# Side-chain swaps in a minibinder against a Streptomyces PqqD family protein

The target is an HPr-rel-A system PqqD family protein from Streptomyces.

Target sequence: MTLRLHDHVSTTETEYGVVALDQRTGRYWQLTASAAVVVTALARGATAEEAAKALTDRYDVDAERARGDVEALIGSLRSAGLVAR

Starting minibinder: MEELLKEAEKYIRENYDLSERSVKSAVELFKHIVQFLVKNGKVKEEDVDVEKVAKRAVRVIKIAKEIAIKNGYGEYGSSGLPIYPISEDDINQ

Predicted structure:
């Protein structure tokens, strides 16, 4: 099972992260570079576990913390209406 | 769409002092905003006010940078991985 951004969500890379535009509602969101690592992985079809590994590969964080933070981010994205499941 | 992106890039380069990466980001966001406007029937592509939309794209990029700076731009800290709404009030002042 993969978690994907909705087709109506566009992303724009910036110097400091990603700007997401929900093209259904016209709302904008800023994601910092660390959150963008996760979102980029999910957009390519990665699992939550694979996204957590992307965090541990880049940051000094243990796997348990990274997994919890990925799950919380997915919850936030769902609440904002940005993900397709 | 190609002609609109060329006009937007020209306007942005002529009116703002941005890094090359920020110009690229602003032009890409401009494209997404135009797509939003057209898909939602707000304007026909031929009637897009290039300067107005380009200004909005640059404004959003500026606000996004301010948020990133306030929150440790790219750092992975105790706050986890929050997402930050960019309010219409902030865009419009």
């Amino acid at each position: 099972m993969t978690l994907r951004l909705h087709d109506h969500v566009s992303t724009t890379e910036t110097e400091y992260g990603v700007v997401a535009l929900d093209q259904r509602t016209g709302r904008y969101w800023q994601l910092t570079a660390s959150a963008a690592v996760v979102v980029t992985a999910l957009a390519r079809g990665a699992t939550a576990e694979e996204a957590a590994k992307a965090l541990t590969d880049r940051y000094d964080v243990d796997a348990e913390r990274a997994r919890g933070d990925v799950e919380a981010l997915i919850g936030s994205l769902r609440s904002a209406g940005l993900v397709a499941r | 769409m190609e002609e609109l992106l060329k006009e937007a890039e020209k306007y942005i380069r002529e009116n703002y002092d941005l890094s090359e990466r920020s110009v690229k980001s602003a032009v890409e966001l401009f494209k997404h905003i135009v797509q939003f406007l057209v898909k939602n029937g707000k304007v026909k592509e031929e009637d897009v006010d290039v300067e107005k939309v380009a200004k909005r794209a640059v404004r959003v990029i500026k606000i996004a940078k301010e948020i990133a700076i306030k929150n440790g731009y790219g750092e992975y800290g105790s706050s986890g991985l929050p997402i930050y709404p960019i309010s219409e009030d902030d865009i419009n002042q």

All structures and outcomes here are computed predictions, and none has been tested experimentally.

## Binder helix 2 and the target's strands

The first design combines L29Y and N40M in the binder's helix 2. Leu29 only grazes the target's Thr12, Val19 and Tyr28, while Asn40 hydrogen bonds to the target backbone at Gln23. Predicted affinity is much lower, so the starting sequence remains the working design.

Tyr29 presses against the target's Thr12, Val19, Leu21 and Tyr28, and Met40 gives up the hydrogen bond. The binder's Arg21 also loses a hydrogen bond, and its Ile33 leaves the target's Tyr28. The larger ring may displace the helix, but either swap could be responsible.

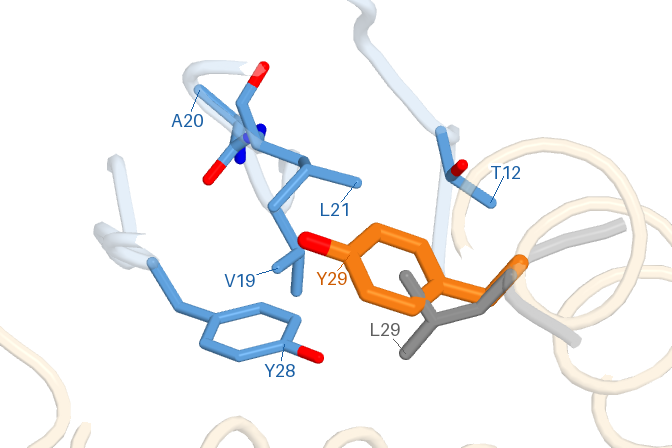
L29Y near the target's Thr12, Val19, Leu21 and Tyr28, with the old side chain gray, the new one orange and target residues blue. Each close-up shows one of several predicted models, with close polar atoms joined by dashes; some don't hold up in repeat predictions, and the text doesn't count them.

S22N replaces a serine that lightly brushes the target's Glu15. Predicted binding is essentially unchanged, and the swap is left out. Asn22 reaches the target's Glu15 and Tyr16 and hydrogen bonds to the latter. A polar group must trade away bonds with water to make such a contact, which may cancel the gain.

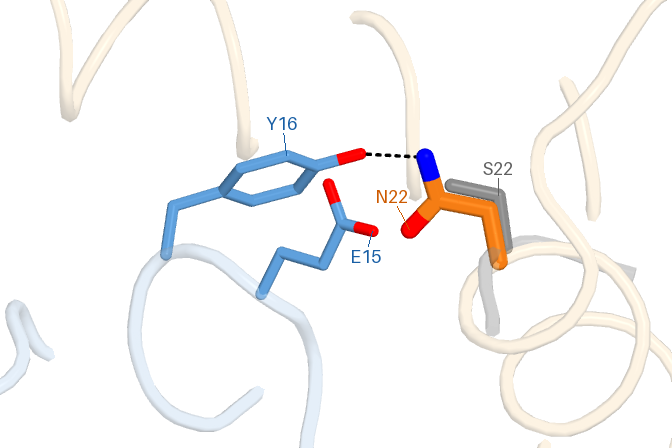
S22N beside the target's Glu15 and Tyr16.

R21Y changes an arginine that hydrogen bonds to the target backbone at Thr14 and rests against Glu15. The design comes out about level in the prediction, so Arg21 stays. Tyr21 lies against both target residues without the hydrogen bond, suggesting that ring contact can stand in for it.

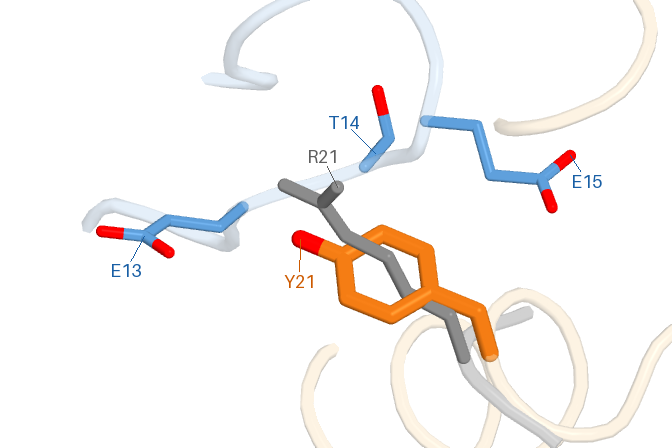
R21Y with the target's Glu13, Thr14 and Glu15.

## Around the target's Tyr16, Tyr28 and Trp29

Y73A and E75I come together in the binder's long loop after helix 3. Tyr73 leans on the target's Tyr16, and Glu75 has only a glancing contact with the target's Ser34. Predicted affinity is about the same, and neither swap is kept.

Ala73 still touches Tyr16, now joined by the binder's Ile69, while Ile75 finds no lasting partner. The help from Ile69 may make up for the missing ring.

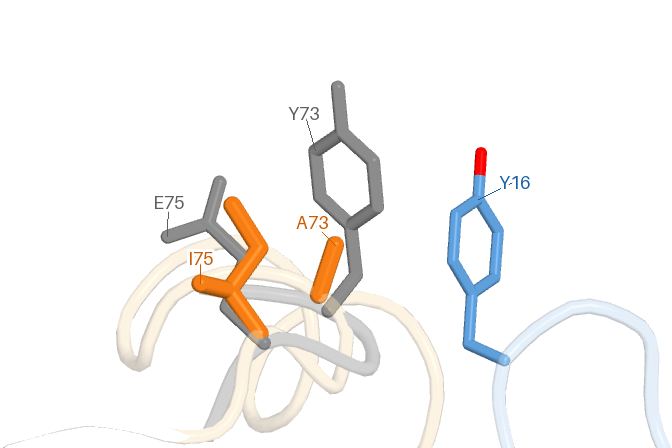
Y73A and E75I, shown with the target's Tyr16.

In helix 3, V60S replaces a valine that sits against the target's Tyr28. This design is predicted to bind worse and is dropped. Ser60 keeps the contact and adds a hydrogen bond to Tyr28, but among other shifts the binder's Ile33 loses touch with that ring. Tyr28 probably benefits more from nonpolar cover than from another polar partner.

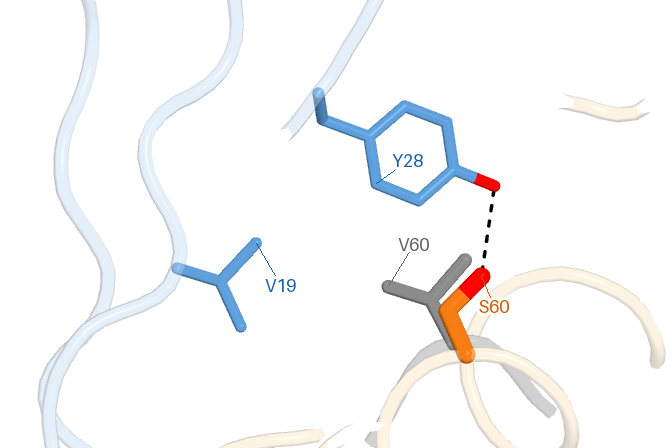
V60S next to the target's Val19 and Tyr28.

I83H alters the binder's short strand, where Ile83 nestles among the target's Trp29, Leu31, Ser76 and Leu77. Predicted binding is reduced, so isoleucine stays. His83 touches the target's Leu31 and Leu73 and hydrogen bonds to Ser76, but lets go of Trp29 and Leu77. A flat, polar ring seems a poor match for this largely hydrophobic groove.

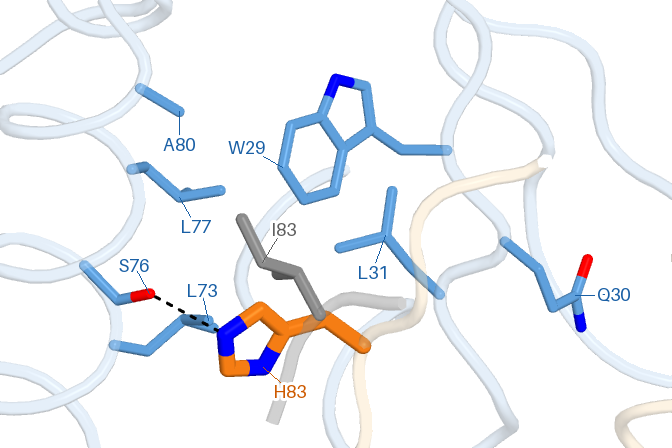
I83H among the target's Trp29, Leu31, Leu73, Ser76 and Leu77.

Back in helix 3, I61V trims an isoleucine that only just reaches the target's Thr14 and Val19. The prediction shows no real change in binding, and Ile61 is retained. Val61 has no consistent target contact, so the original touch probably contributes little.

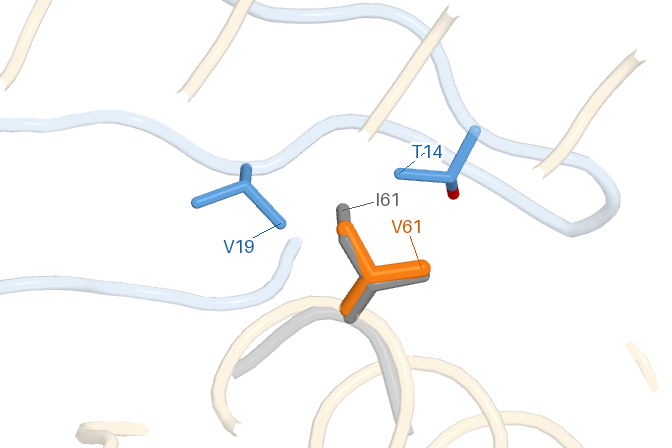
I61V with the target's Thr14 and Val19.

K65S shortens a lysine lying along the target's Tyr16. Predicted affinity holds roughly steady, and the swap is not carried forward. Ser65 still meets Tyr16, which suggests that this contact needs neither the length nor the charge of lysine.

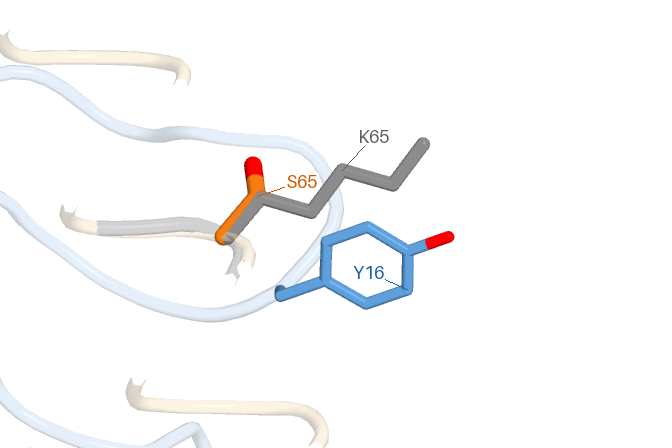
K65S beside the target's Tyr16.

## Binder helix 2 and the long loop

The next design pairs F36Y with L81A. Phe36 in helix 2 covers the target's Gln23, Thr25 and Gly26, while Leu81 reaches from the loop to the target's helices at Ser34, Ala35, Leu55, Asp69 and Leu73. The pair comes out ahead in the prediction and becomes the working design.

Tyr36 keeps the same neighbors, and Ala81 touches only Ser34 and Ala35. Elsewhere, the binder's Leu29 settles against the target's Val19, and its Tyr73 hydrogen bonds to the target backbone at Glu15. A smaller residue at 81 may let the loop sit more comfortably, though this design cannot separate the two swaps.

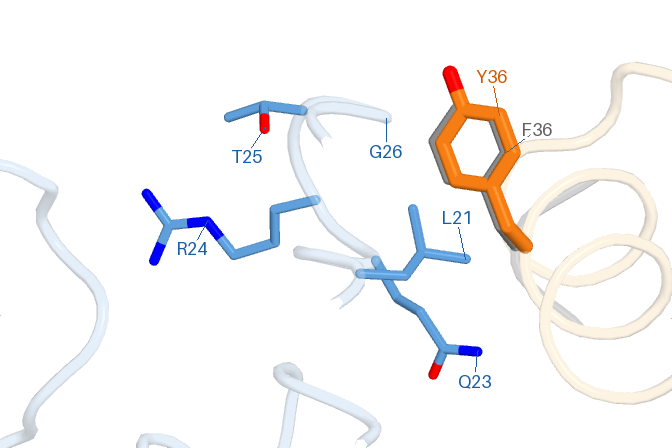
F36Y near the target's Gln23, Thr25 and Gly26.

E28T and S78K change a helix 2 glutamate that rests on the target's Thr12 and a loop serine with no stable partner. Predicted binding is about unchanged, and both are set aside. Thr28 preserves the Thr12 contact, and Lys78 merely skims the target's Arg65, so the interface appears to gain or lose little.

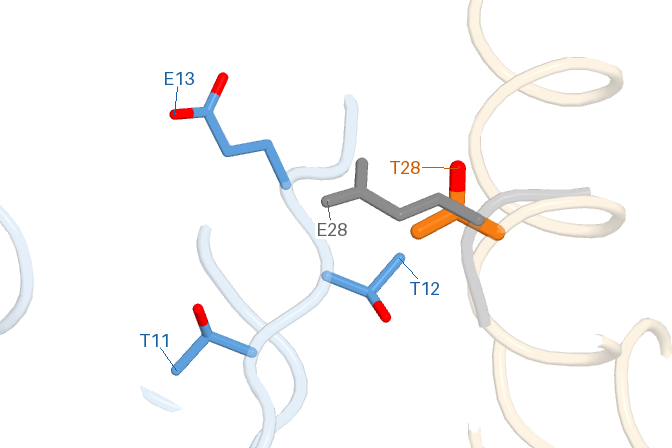
E28T with the target's Thr11, Thr12 and Glu13.

## The binder's loop and strand along the target's helices

G74P replaces a loop glycine in faint contact with the target's Tyr59. The swap is predicted to boost binding and joins the working design. Pro74 touches Tyr59 just as faintly, and the binder's Tyr73 and Tyr76 shed some contact, so the contacts do not explain the gain. One possibility is that proline restricts the backbone and lowers the cost of ordering the loop.

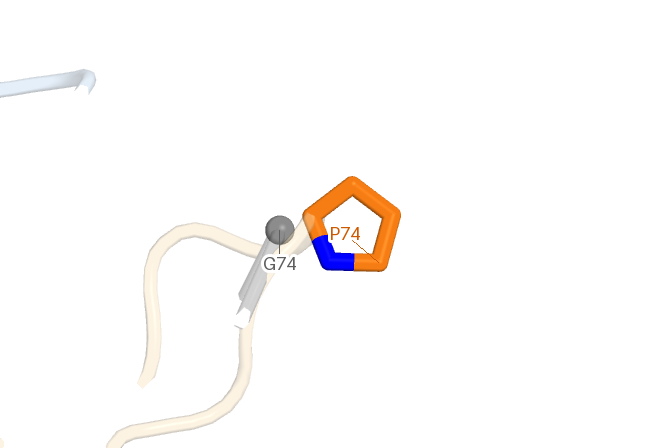
G74P, with no target residue close enough to be drawn.

I67N and A81L are tried together. Ile67 in helix 3 lies against the target's Gln30, and Ala81 against the target's Ser34 and Ala35. Predicted affinity is lower, and the working design stands.

Asn67 hydrogen bonds to Gln30, and Leu81 again reaches the target's Leu55, Asp69 and Leu73. However, the binder backbone at Gly80 and Pro82 loses hydrogen bonds to the target's Ser34 and Thr32. Leucine may push the loop out of place, although I67N could also contribute.

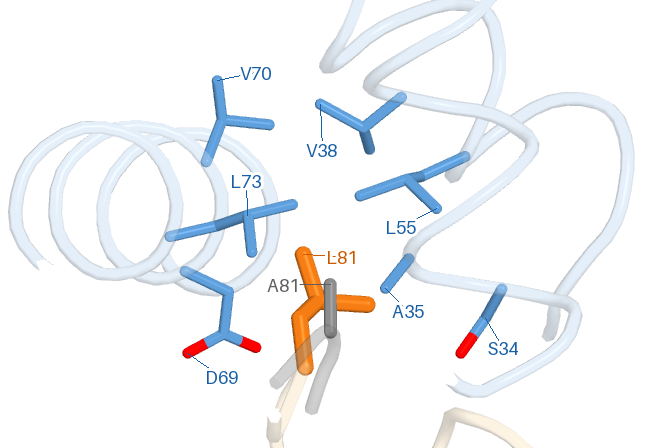
A81L among the target's Ser34, Ala35, Leu55, Asp69 and Leu73.

A81V alone adds a branch to the alanine that meets the target's Ser34 and Ala35. This design is predicted to bind about as well, and alanine stays. Val81 also reaches the target's Asp69, while the binder's Tyr73 moves from the target's Glu15 and Tyr16 to its Ser34, Leu55 and Tyr59. The loop seems able to absorb a little extra bulk by rearranging.

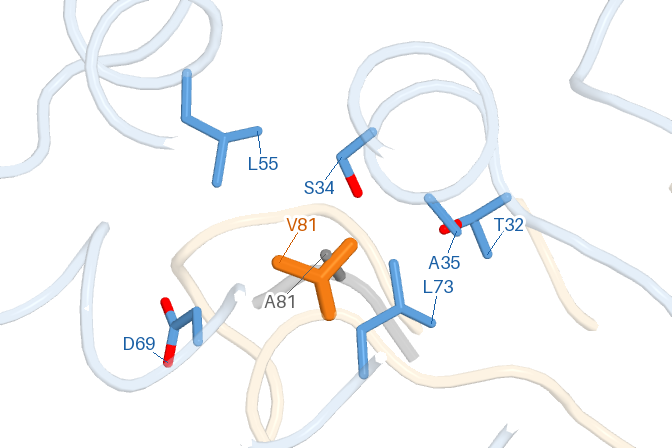
A81V near the target's Ser34, Ala35 and Asp69.

Y73G and Y76K replace two loop tyrosines. Tyr73 touches the target's Tyr16 and hydrogen bonds to its backbone at Glu15. Tyr76 lies among the target's Ser34, Leu55, Tyr59 and Val61 and hydrogen bonds to its Asp69. The design comes out behind in the prediction and is discarded.

Neither Gly73 nor Lys76 holds a steady contact, and the loop backbone loses hydrogen bonds to the target's Arg65 and Thr32. Alanine was tolerated at 73 in an earlier pair, which points toward position 76, but glycine could also loosen the loop.

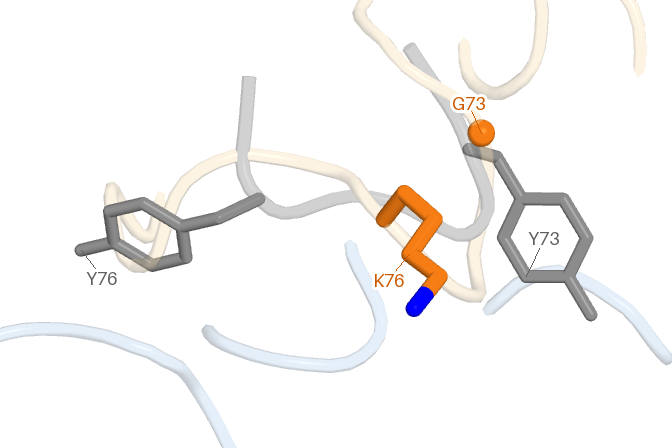
Y76K and Y73G, with the old binder laid onto the new pose and no target residue near enough to draw.

S22T and Y76L change the helix 2 serine that grazes the target's Glu15 and the tyrosine spanning the target's patch around Leu55, Tyr59 and Asp69. Together they are predicted to diminish binding, so neither is kept.

Thr22 brushes Glu15 much as serine does, whereas Leu76 has no lasting contact, and the binder's Ser78 loses its backbone hydrogen bond to the target's Arg65. The patch likely suits tyrosine's ring and hydroxyl more than plain hydrophobic bulk, though position 76 is again not changed alone.

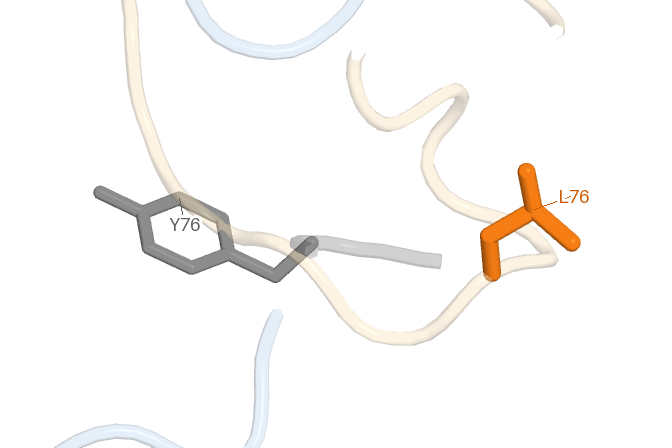
Y76L, with the old binder overlaid on the new pose and no target residue within drawing range.

P82S swaps a proline that rests on the target's Thr32 and hydrogen bonds to it through the backbone. Predicted binding is improved, and Ser82 enters the working design.

Serine gives up the packing but keeps the hydrogen bonds. New ones run from the binder backbone at Gly80 and Ala81 to the target's Thr32 and Ser34, respectively, and the binder's Tyr76 regains contact with the target's Arg65. Releasing proline's constraint probably lets this stretch align more closely with the target.

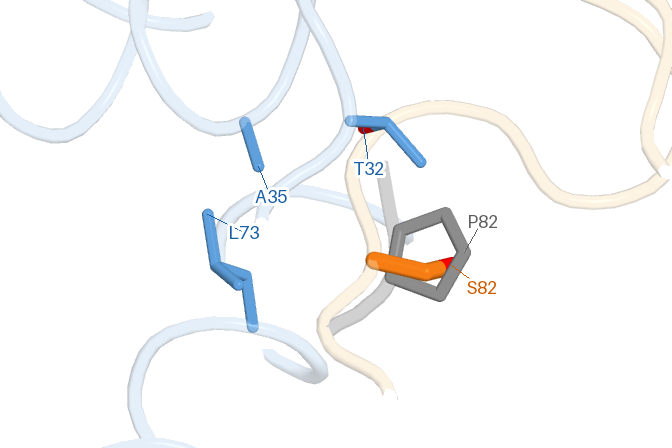
P82S with the target's Thr32, Ala35 and Leu73.

I83Y returns to the isoleucine held by the target's Trp29, Leu31, Ser76 and Leu77. The design is predicted to bind far worse, and Ile83 remains.

Tyr83 keeps those neighbors, adds the target's Leu73 and Leu82, and hydrogen bonds to the backbone of Ser76, while the binder's Tyr84 slips off the target's Thr32. As with histidine, a rigid ring bearing a polar group may fit the groove badly and strain the strand, however much it touches.

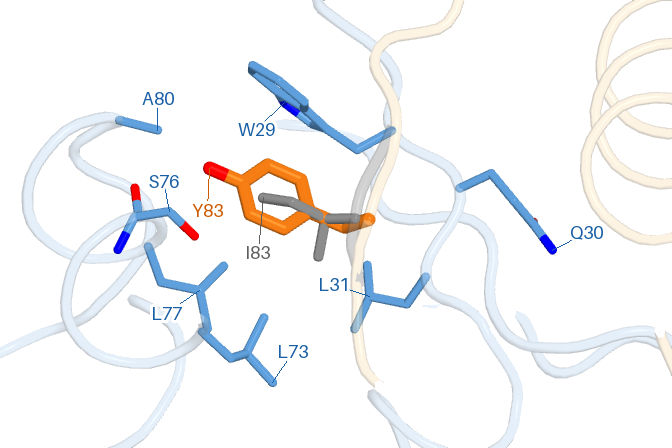
I83Y among the target's Trp29, Leu31, Leu73, Ser76 and Leu77.

A81L now comes by itself, at an alanine that contacts the target's Ser34 and Ala35 and makes a backbone hydrogen bond to Ser34. Predicted affinity is lower, so alanine is kept.

Leu81 extends to the target's Val38, Leu55, Asp69, Val70 and Leu73 but loses that hydrogen bond, and the binder's Tyr76 no longer lies against Leu55 and Asp69. Leucine appears to compete with the rest of the loop for space. This supports the idea that L81A contributes to the earlier paired gain.

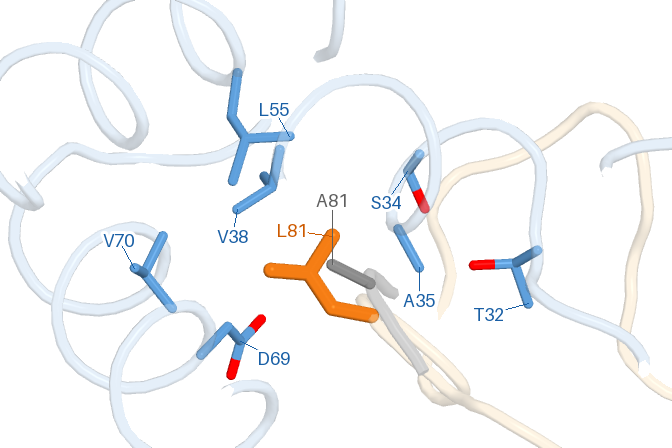
A81L with the target's Ser34, Ala35, Val38, Leu55, Asp69 and Val70.

## The target's loop at Gln23

N40F replaces the helix 2 asparagine that hydrogen bonds to the target backbone at Gln23. Predicted binding is little changed, and Asn40 stays. Phe40 lies against the target's Gln23 and Arg24, while the binder's Gln35 gains a hydrogen bond to Gln23 and its Tyr36 loses one. These exchanges plausibly balance out.

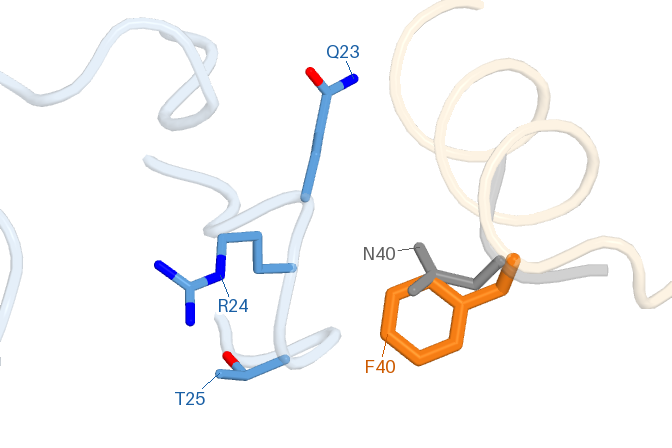
N40F beside the target's Gln23, Arg24 and Thr25.

## The whole interface

The best design carries F36Y, G74P, L81A and P82S. It is predicted to bind far better than the starting minibinder, and its interface is modelled with confidence.

Final sequence: MEELLKEAEKYIRENYDLSERSVKSAVELFKHIVQYLVKNGKVKEEDVDVEKVAKRAVRVIKIAKEIAIKNGYPEYGSSGASIYPISEDDINQ

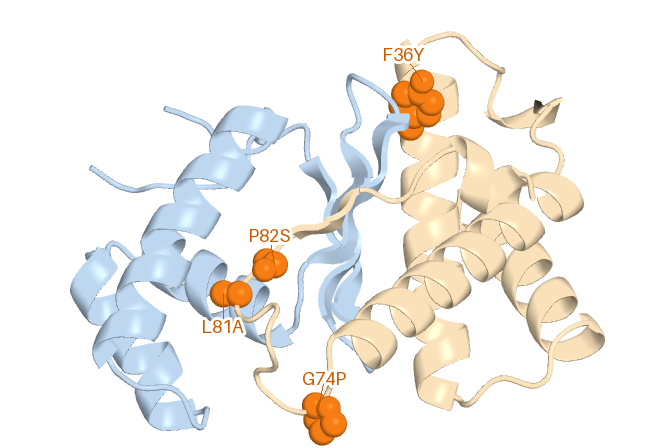
The whole final complex, with the target pale blue, the binder pale orange and side chains that differ from the start as orange spheres.

The predictions favor a binder whose loop and short strand follow the target closely, with backbone hydrogen bonds from binder positions 80 to 86 to the target's Tyr28, Gln30, Thr32 and Ser34. In that stretch they favor a small residue at 81 (alanine, with valine tolerated), serine over proline at 82, and an aliphatic isoleucine at 83. Earlier in the loop they prefer proline to glycine at 74, so the value of rigidity depends on the position. Paired swaps also support keeping tyrosine at 76, facing the target's Leu55, Tyr59 and Asp69.

On the binder's helices, nonpolar valine at 60 is preferred to serine against the target's Tyr28. Tyrosine at 36 covers the target's turn from Gln23 to Gly26, although its own benefit is not isolated. Binder positions 21, 22, 40, 61 and 65 each tolerate the single swap tried there.

The changes to avoid, by these predictions, are histidine or tyrosine at 83, leucine at 81, serine at 60, the pairs that remove Tyr76, and L29Y with N40M. Several of these add contacts or a hydrogen bond and still lower predicted affinity. The modelled interface favors side chains that fit their site and leave the neighboring interactions intact.